A glutamine, set on a helix between two glutamates, marks the site on this target, a secreted protein from Pseudomonadota (the sequence may be just one domain of it). The surrounding helices mix charged side chains with alanines and leucines. The binder is a nanobody, numbered sequentially along its chain rather than by an antibody scheme.

Target: MIRLAHILVMAVVTSATSSIAERSQSPARLNTPDVCPDQPPEPEWMREMGPRDAHKRLLIQQIYRAESMQRIVEAQSCECATRYPPWDAAEAEYRDRYATGEYWDIVEATSESRRLANELRKIAKPICEAAGNW

Starting nanobody: QVQLQESGGGLVQAGGSLRLSCAKSGRSFVYLLVGWFRQAPGKEREFVAAISVVDDSTNYADSVKGRFTILRDKGMNTAYLQMNSLEPEDTAVYYCAASRNNSVAISEFLFWGQGTQVTVSS

A model of the two together, with the target as the first chain:
Amino acid sequence: MIRLAHILVMAVVTSATSSIAERSQSPARLNTPDVCPDQPPEPEWMREMGPRDAHKRLLIQQIYRAESMQRIVEAQSCECATRYPPWDAAEAEYRDRYATGEYWDIVEATSESRRLANELRKIAKPICEAAGNW
Amino acid sequence: QVQLQESGGGLVQAGGSLRLSCAKSGRSFVYLLVGWFRQAPGKEREFVAAISVVDDSTNYADSVKGRFTILRDKGMNTAYLQMNSLEPEDTAVYYCAASRNNSVAISEFLFWGQGTQVTVSS
């Protein structure tokens, strides 16, 4: 028994009503312009990694994400070139620190890099939201 | 590979002041804590000061509290160390260092500069 589109449900709902105001009259951002059209693509060699190397690709992606958050925090601004740097530094960090690691070392490094990115995101997210680039 | 570069060291008389700067050099890296260590001749490298990137909280060694101030700036500089009321015992090579966590234990610092000499004469 449930919500909005799920009327069958009786009475247990949370917050079905909690978002009424936002949904009905909130001007949706239906027409958000392209904010950063020149994002550097993920390097070809990473996109070509097979399933055996998926954990390595994920690590490099988290290193890149952490670098993006760090740059925003350092700059106190969220310009496109700040948020979307070249991949070179993330590739180099992977090569220099992690490329010779065993599988579980790489998995643990991914968790560490995700944690770093999430800590920095607490500062970077408001900056980018104010700039319309989140 | 050196990823941090210190500047601002030199010779100064007791009671004087110096400001050290730390800048990224080479390729970029991610950190949560940046700080300063120093090594006097014949001594082990010791913690001086650190500042968090996330909340700007600071830590100081007891021997420098009230005399030294660590500051952050945006851009290429990661930190400054303002050193006032310098004493001959502050003579050392000063190293900028960065860590991926908030511990000031020297073993947690992964990124280091080459050091800058500070000499305080009587």

All structures and binding effects here come from computation, and none has been measured. Each variant is built on and compared with the baseline, the best design up to that point.

The first edit is R100L in CDR3. The arginine forms a salt bridge with the target's E93, hydrogen bonds to Y98 and rests against L116, although it also lies near the positive R97. Predicted affinity decreases. Leucine keeps the L116 contact and a backbone hydrogen bond to R115, but cannot pair with E93 or Y98. Those polar links probably outweigh any repulsion from R97.

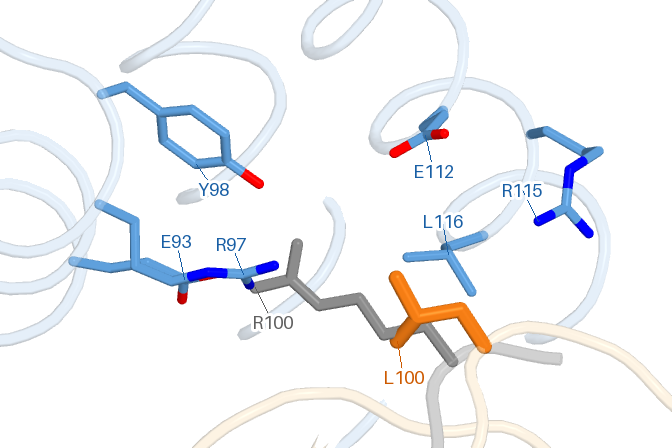
R100L near the target's E93, R97, Y98 and L116, with the old side chain gray, the new one orange and target residues blue. In every panel, a dashed line is a polar contact in that particular model; only those that persist from model to model count as bonds in the text.

L32I alters a CDR1 leucine that lies against the target's L116, E119 and L120. The modelled interaction is essentially unchanged. Isoleucine stays with both leucines and lets go of E119, which suggests that this last contact is worth little.

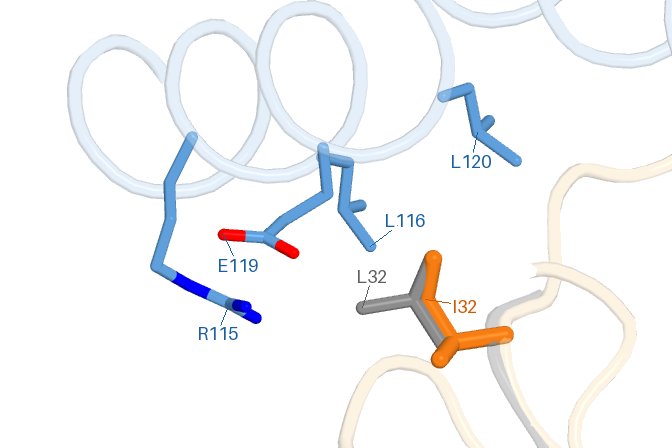
L32I beside the target's L116, E119 and L120.

Next comes S28N+Y31P+V53I+L110D. The binder's Y31 leans on the target's Q70 and hydrogen bonds to it through the backbone. S28 has no lasting contact, V53 grazes V73 and L120, and L110 grazes R97. The result is a large predicted loss. I53 reaches the target's I123 and N28 skims Q70, but P31 and D110 hold nothing, and the binder shifts, pulling its R27 off A92 and D96. Proline, which restricts the backbone and has no amide hydrogen, is a plausible culprit, though the edits cannot be separated.

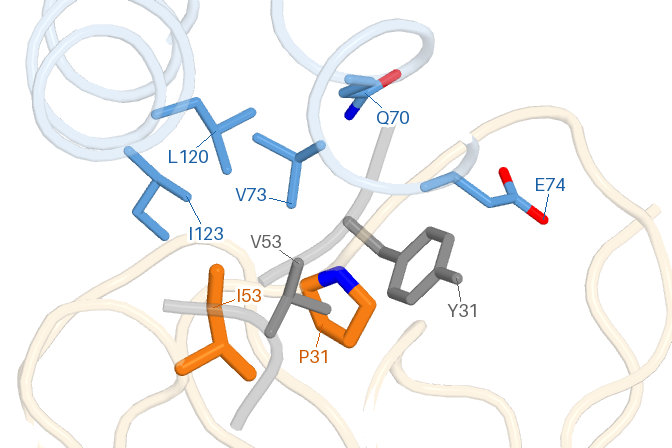
V53I and Y31P, with the target's Q70, V73, L120 and I123.

Y31M changes only the tyrosine that holds the target's Q70. The modelled interaction gets weaker. Methionine just brushes Q70 and L120, and the backbone hydrogen bond disappears. Elsewhere, the binder's R27 leaves A92 and its R100 loses Y98. The flat ring may help seat the loop in a way that a flexible chain does not.

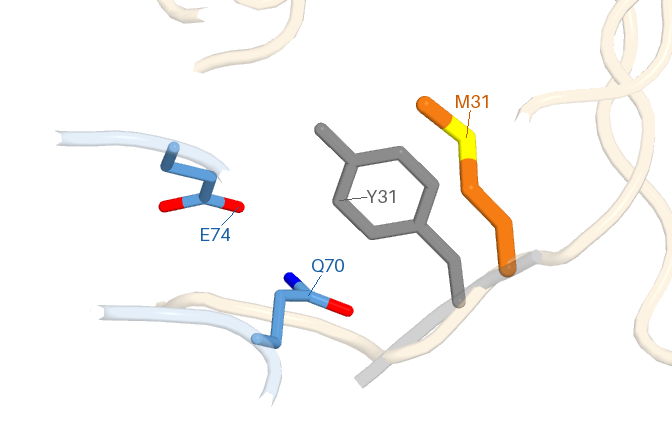
Y31M next to the target's Q70 and E74.

With S28F, a CDR1 serine that makes no steady contact becomes a large aromatic residue. Predicted affinity increases, and this variant becomes the baseline. The ring settles against the target's E67, Q70 and R71. Long polar side chains have nonpolar stems, and the phenylalanine probably covers a surface that serine was too small to reach.

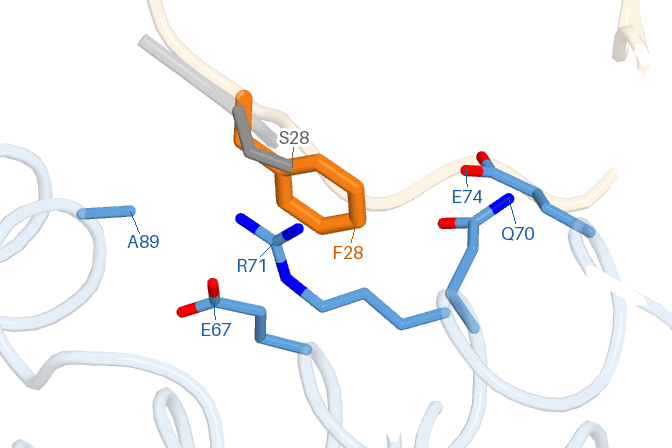
S28F among the target's E67, Q70 and R71.

F28L+V30L+Y31F+R100H replaces that ring, the valine touching the target's A66 and L116, the tyrosine on Q70, and the arginine linked to E93 and Y98. Predicted affinity decreases sharply. The binder can no longer be placed reliably, so there are no new contacts to interpret. Disturbing several anchors together may explain this, but no single edit can be blamed.

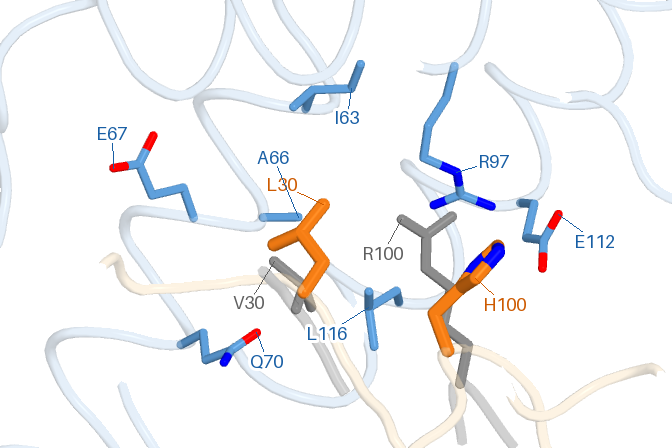
R100H and V30L, with the target's A66, E67, R97, E112 and L116.

L110I concerns a CDR3 leucine that only grazes the target's R97. There is no appreciable predicted change, and the baseline stays. Isoleucine makes no lasting contact, so one peripheral hydrophobic residue seems simply to have replaced another.

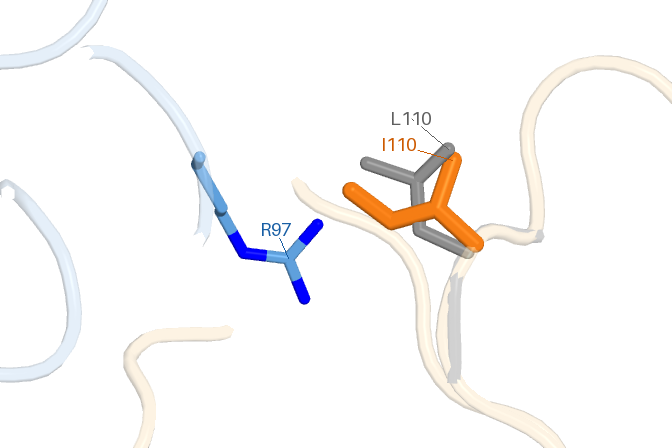
L110I near the target's R97.

In F29L, the outgoing CDR1 phenylalanine has only a faint contact with the target's Q70. This edit brings a predicted loss. Leucine touches Q70 just as lightly, while the binder's R100 loses its hydrogen bond to Y98. Local contacts do not explain the result, and an effect on loop shape is only a guess.

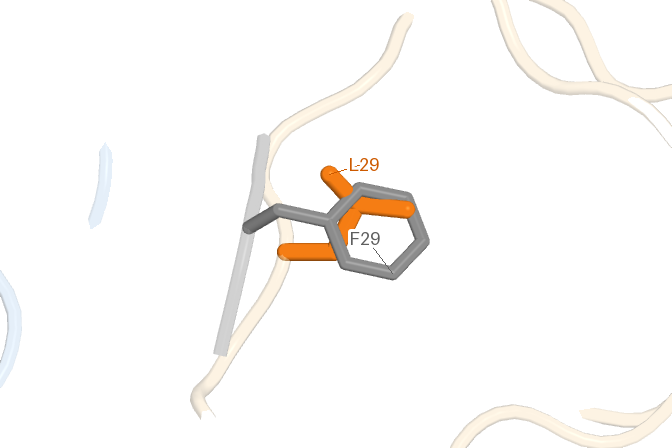
F29L, with no target residue close enough to be drawn.

F29L+L32R+L110I+F111Y combines the last two edits with two others. In the baseline, F29 and L110 skim the target's Q70 and R97, L32 lies against L116, E119 and L120, and F111 has no steady partner. The modelled interaction gets stronger, and all four edits are carried forward.

Y111 now rests on the target's E93 and hydrogen bonds to it, as its added hydroxyl allows. I110 meets R97 and makes a backbone hydrogen bond there, R32 retains only L116, and L29 still skims Q70. The binder's V54 gains L120, while its K24 loses a salt bridge to E74. Since neither F29L nor L110I helped alone, the gain likely comes from the other edits or from the combination.

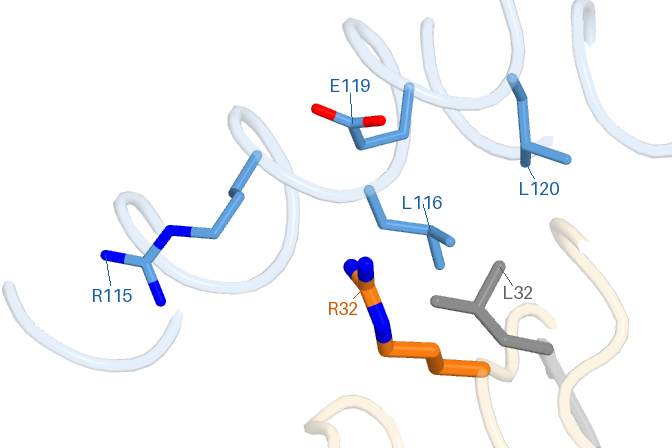
L32R beside the target's L116, E119 and L120.

The next variant is F28Y+R32K+N101F+Y111W. Beforehand, F28 covers the target's E67, Q70 and R71, R32 touches L116, and N101 and Y111 hydrogen bond to E112 and E93, respectively. A large predicted loss follows.

Some new contacts look attractive: Y28 adds hydrogen bonds to the target's Q70, E74 and the backbone of R71, and K32 forms a salt bridge with E119. In CDR3, however, F101 cannot hydrogen bond to E112, W111 trades E93 for R97, and R100 loses Y98. These losses may dominate, particularly as new polar contacts must first repay the cost of shedding water.

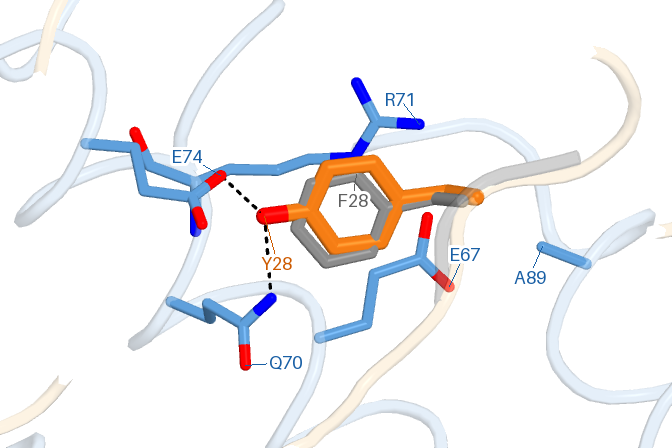
F28Y with the target's E67, Q70, R71 and E74.

R27H+R32H+I110D starts from an R27 that lies across the target's A89, A92 and E93, with salt bridges to E93 and D96. R32 touches L116, and I110 holds R97. Predicted affinity increases, making this the new baseline.

H27 covers the same patch of target, with a hydrogen bond to E93 in place of the salt bridges, and H32 keeps L116. D110 preserves the backbone bond to R97 despite lying near the like-charged E112. The binder's L29 gains a backbone hydrogen bond to Q70, and its N101 a hydrogen bond to R115. A better overall fit may be responsible, though no edit is isolated.

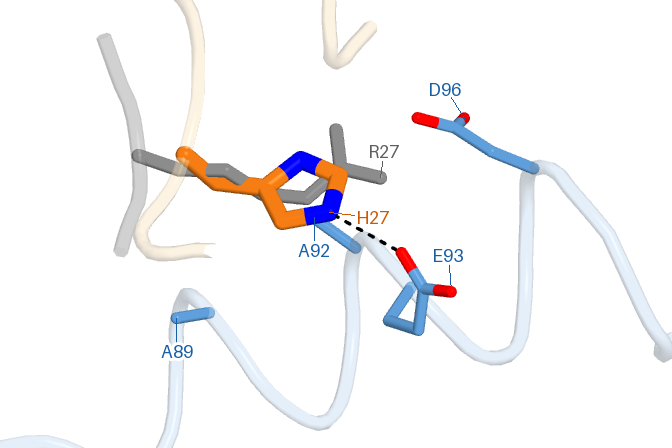
R27H by the target's A89, A92, E93 and D96.

F28Q puts a polar amide in place of the ring lying on the target's E67, Q70 and R71. The modelled interaction gets weaker. Glutamine reaches only E67, which supports the idea that this spot, for all its polar residues, rewards broad coverage.

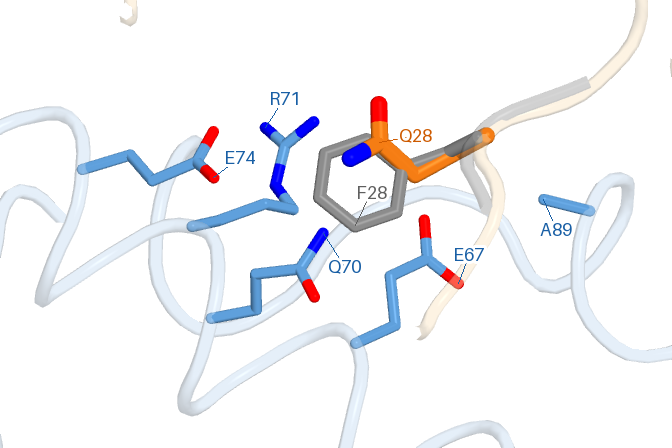
F28Q near the target's E67, Q70 and R71.

In H27N+L29K+V54P+E108Y, the outgoing H27 sits on the target's A89, A92 and E93, and L29 bonds to Q70 through its backbone. V54 meets E119 and L120, while E108 is near the like-charged E112. Predicted affinity decreases steeply.

N27 only brushes the target's A92, and K29 gives up Q70 for a salt bridge with E93. P54 keeps valine's contacts and Y108 finds no partner. The binder's N101 and D110 also lose their bonds to R115 and R97. A new salt bridge and relief of a charge clash apparently cannot offset the loosened grip of CDR1 and CDR3.

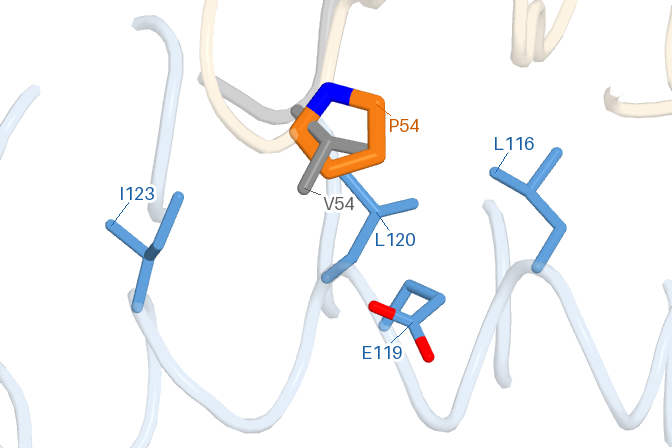
V54P beside the target's E119 and L120.

H27P+F28H+Y31G+N101Q replaces the histidine bonded to the target's E93, the rings at 28 and 31 that meet Q70, and the asparagine bonded to E112 and R115. The modelled interaction gets much weaker.

P27 keeps the target's two alanines but not E93, and H28 touches the same residues as phenylalanine did. G31 retains the backbone bond to Q70 with no side chain to lay against it. Q101 touches E112 without either hydrogen bond, and D110 loses its backbone bond to R97. Several losses probably add up, perhaps compounded by the effects of proline and glycine on the loop.

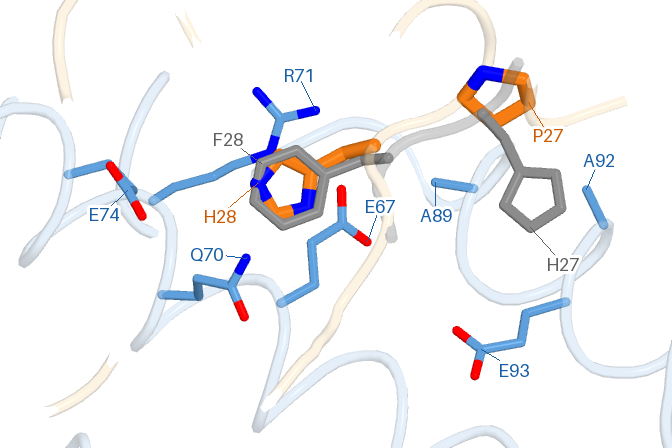
F28H and H27P, with the target's E67, Q70, R71, A89, A92 and E93.

Y111K exchanges a tyrosine that rests on and hydrogen bonds to both the target's E93 and R97. The outcome is a predicted loss. Lysine might have paired with E93 but makes no steady contact, and the binder's N101 and D110 lose their bonds to R115 and R97. The ring seems to help brace CDR3 against the target, which a positive charge alone does not do.

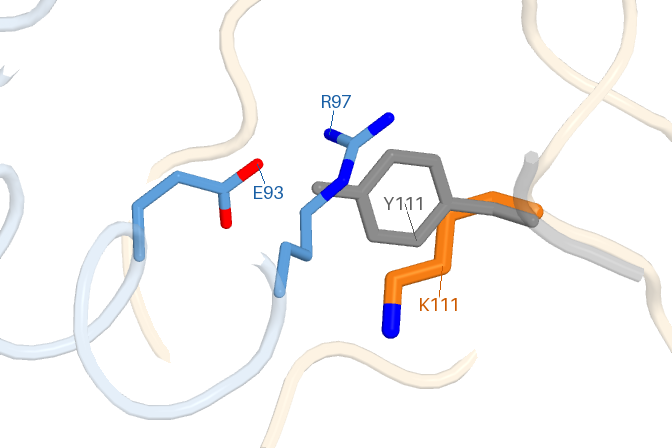
Y111K near the target's E93 and R97.

The best design is therefore the baseline reached with R27H+R32H+I110D. It differs from the start by R27H+S28F+F29L+L32H+L110D+F111Y, with a large predicted gain in affinity and a confidently modelled interface.

Final nanobody: QVQLQESGGGLVQAGGSLRLSCAKSGHFLVYHLVGWFRQAPGKEREFVAAISVVDDSTNYADSVKGRFTILRDKGMNTAYLQMNSLEPEDTAVYYCAASRNNSVAISEFDYWGQGTQVTVSS

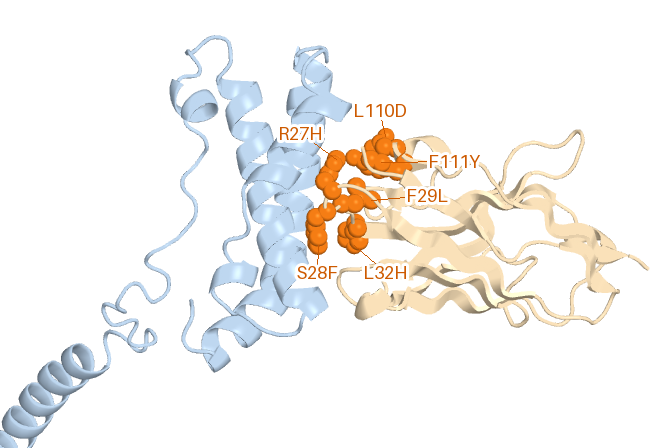
The final complex, with the target pale blue, the binder pale orange and side chains that differ from the start as orange spheres.

For this target, the predictions favor a binder that covers the area around Q70 with aromatic rings. In CDR1, that means phenylalanine at 28, against the target's E67, Q70 and R71, and tyrosine at 31. In CDR3 they favor arginine at 100, pairing with the target's E93 and E112 and bonding to Y98, and tyrosine at 111, spanning E93 and R97. Single edits support all four choices.

Evidence from combined edits is less certain. It points to histidine at binder position 27, over the target's A89, A92 and E93, and asparagine at 101, bonding to E112 and R115. The binder's V30 and V54 supply hydrophobic contact around L116 and L120. Positions 32 and 110 appear more tolerant, with varied side chains keeping the contact with L116 and the backbone bond to R97.

The predictions disfavor replacing the rings at binder positions 28, 31 and 111 with flexible chains, or removing the polar reach of R100. Proline or glycine in CDR1 appears only in variants with large predicted losses, always alongside other edits. Extra salt bridges are no guarantee of a predicted gain, especially when established contacts with the target's Q70, E93 or R115 are lost at the same time.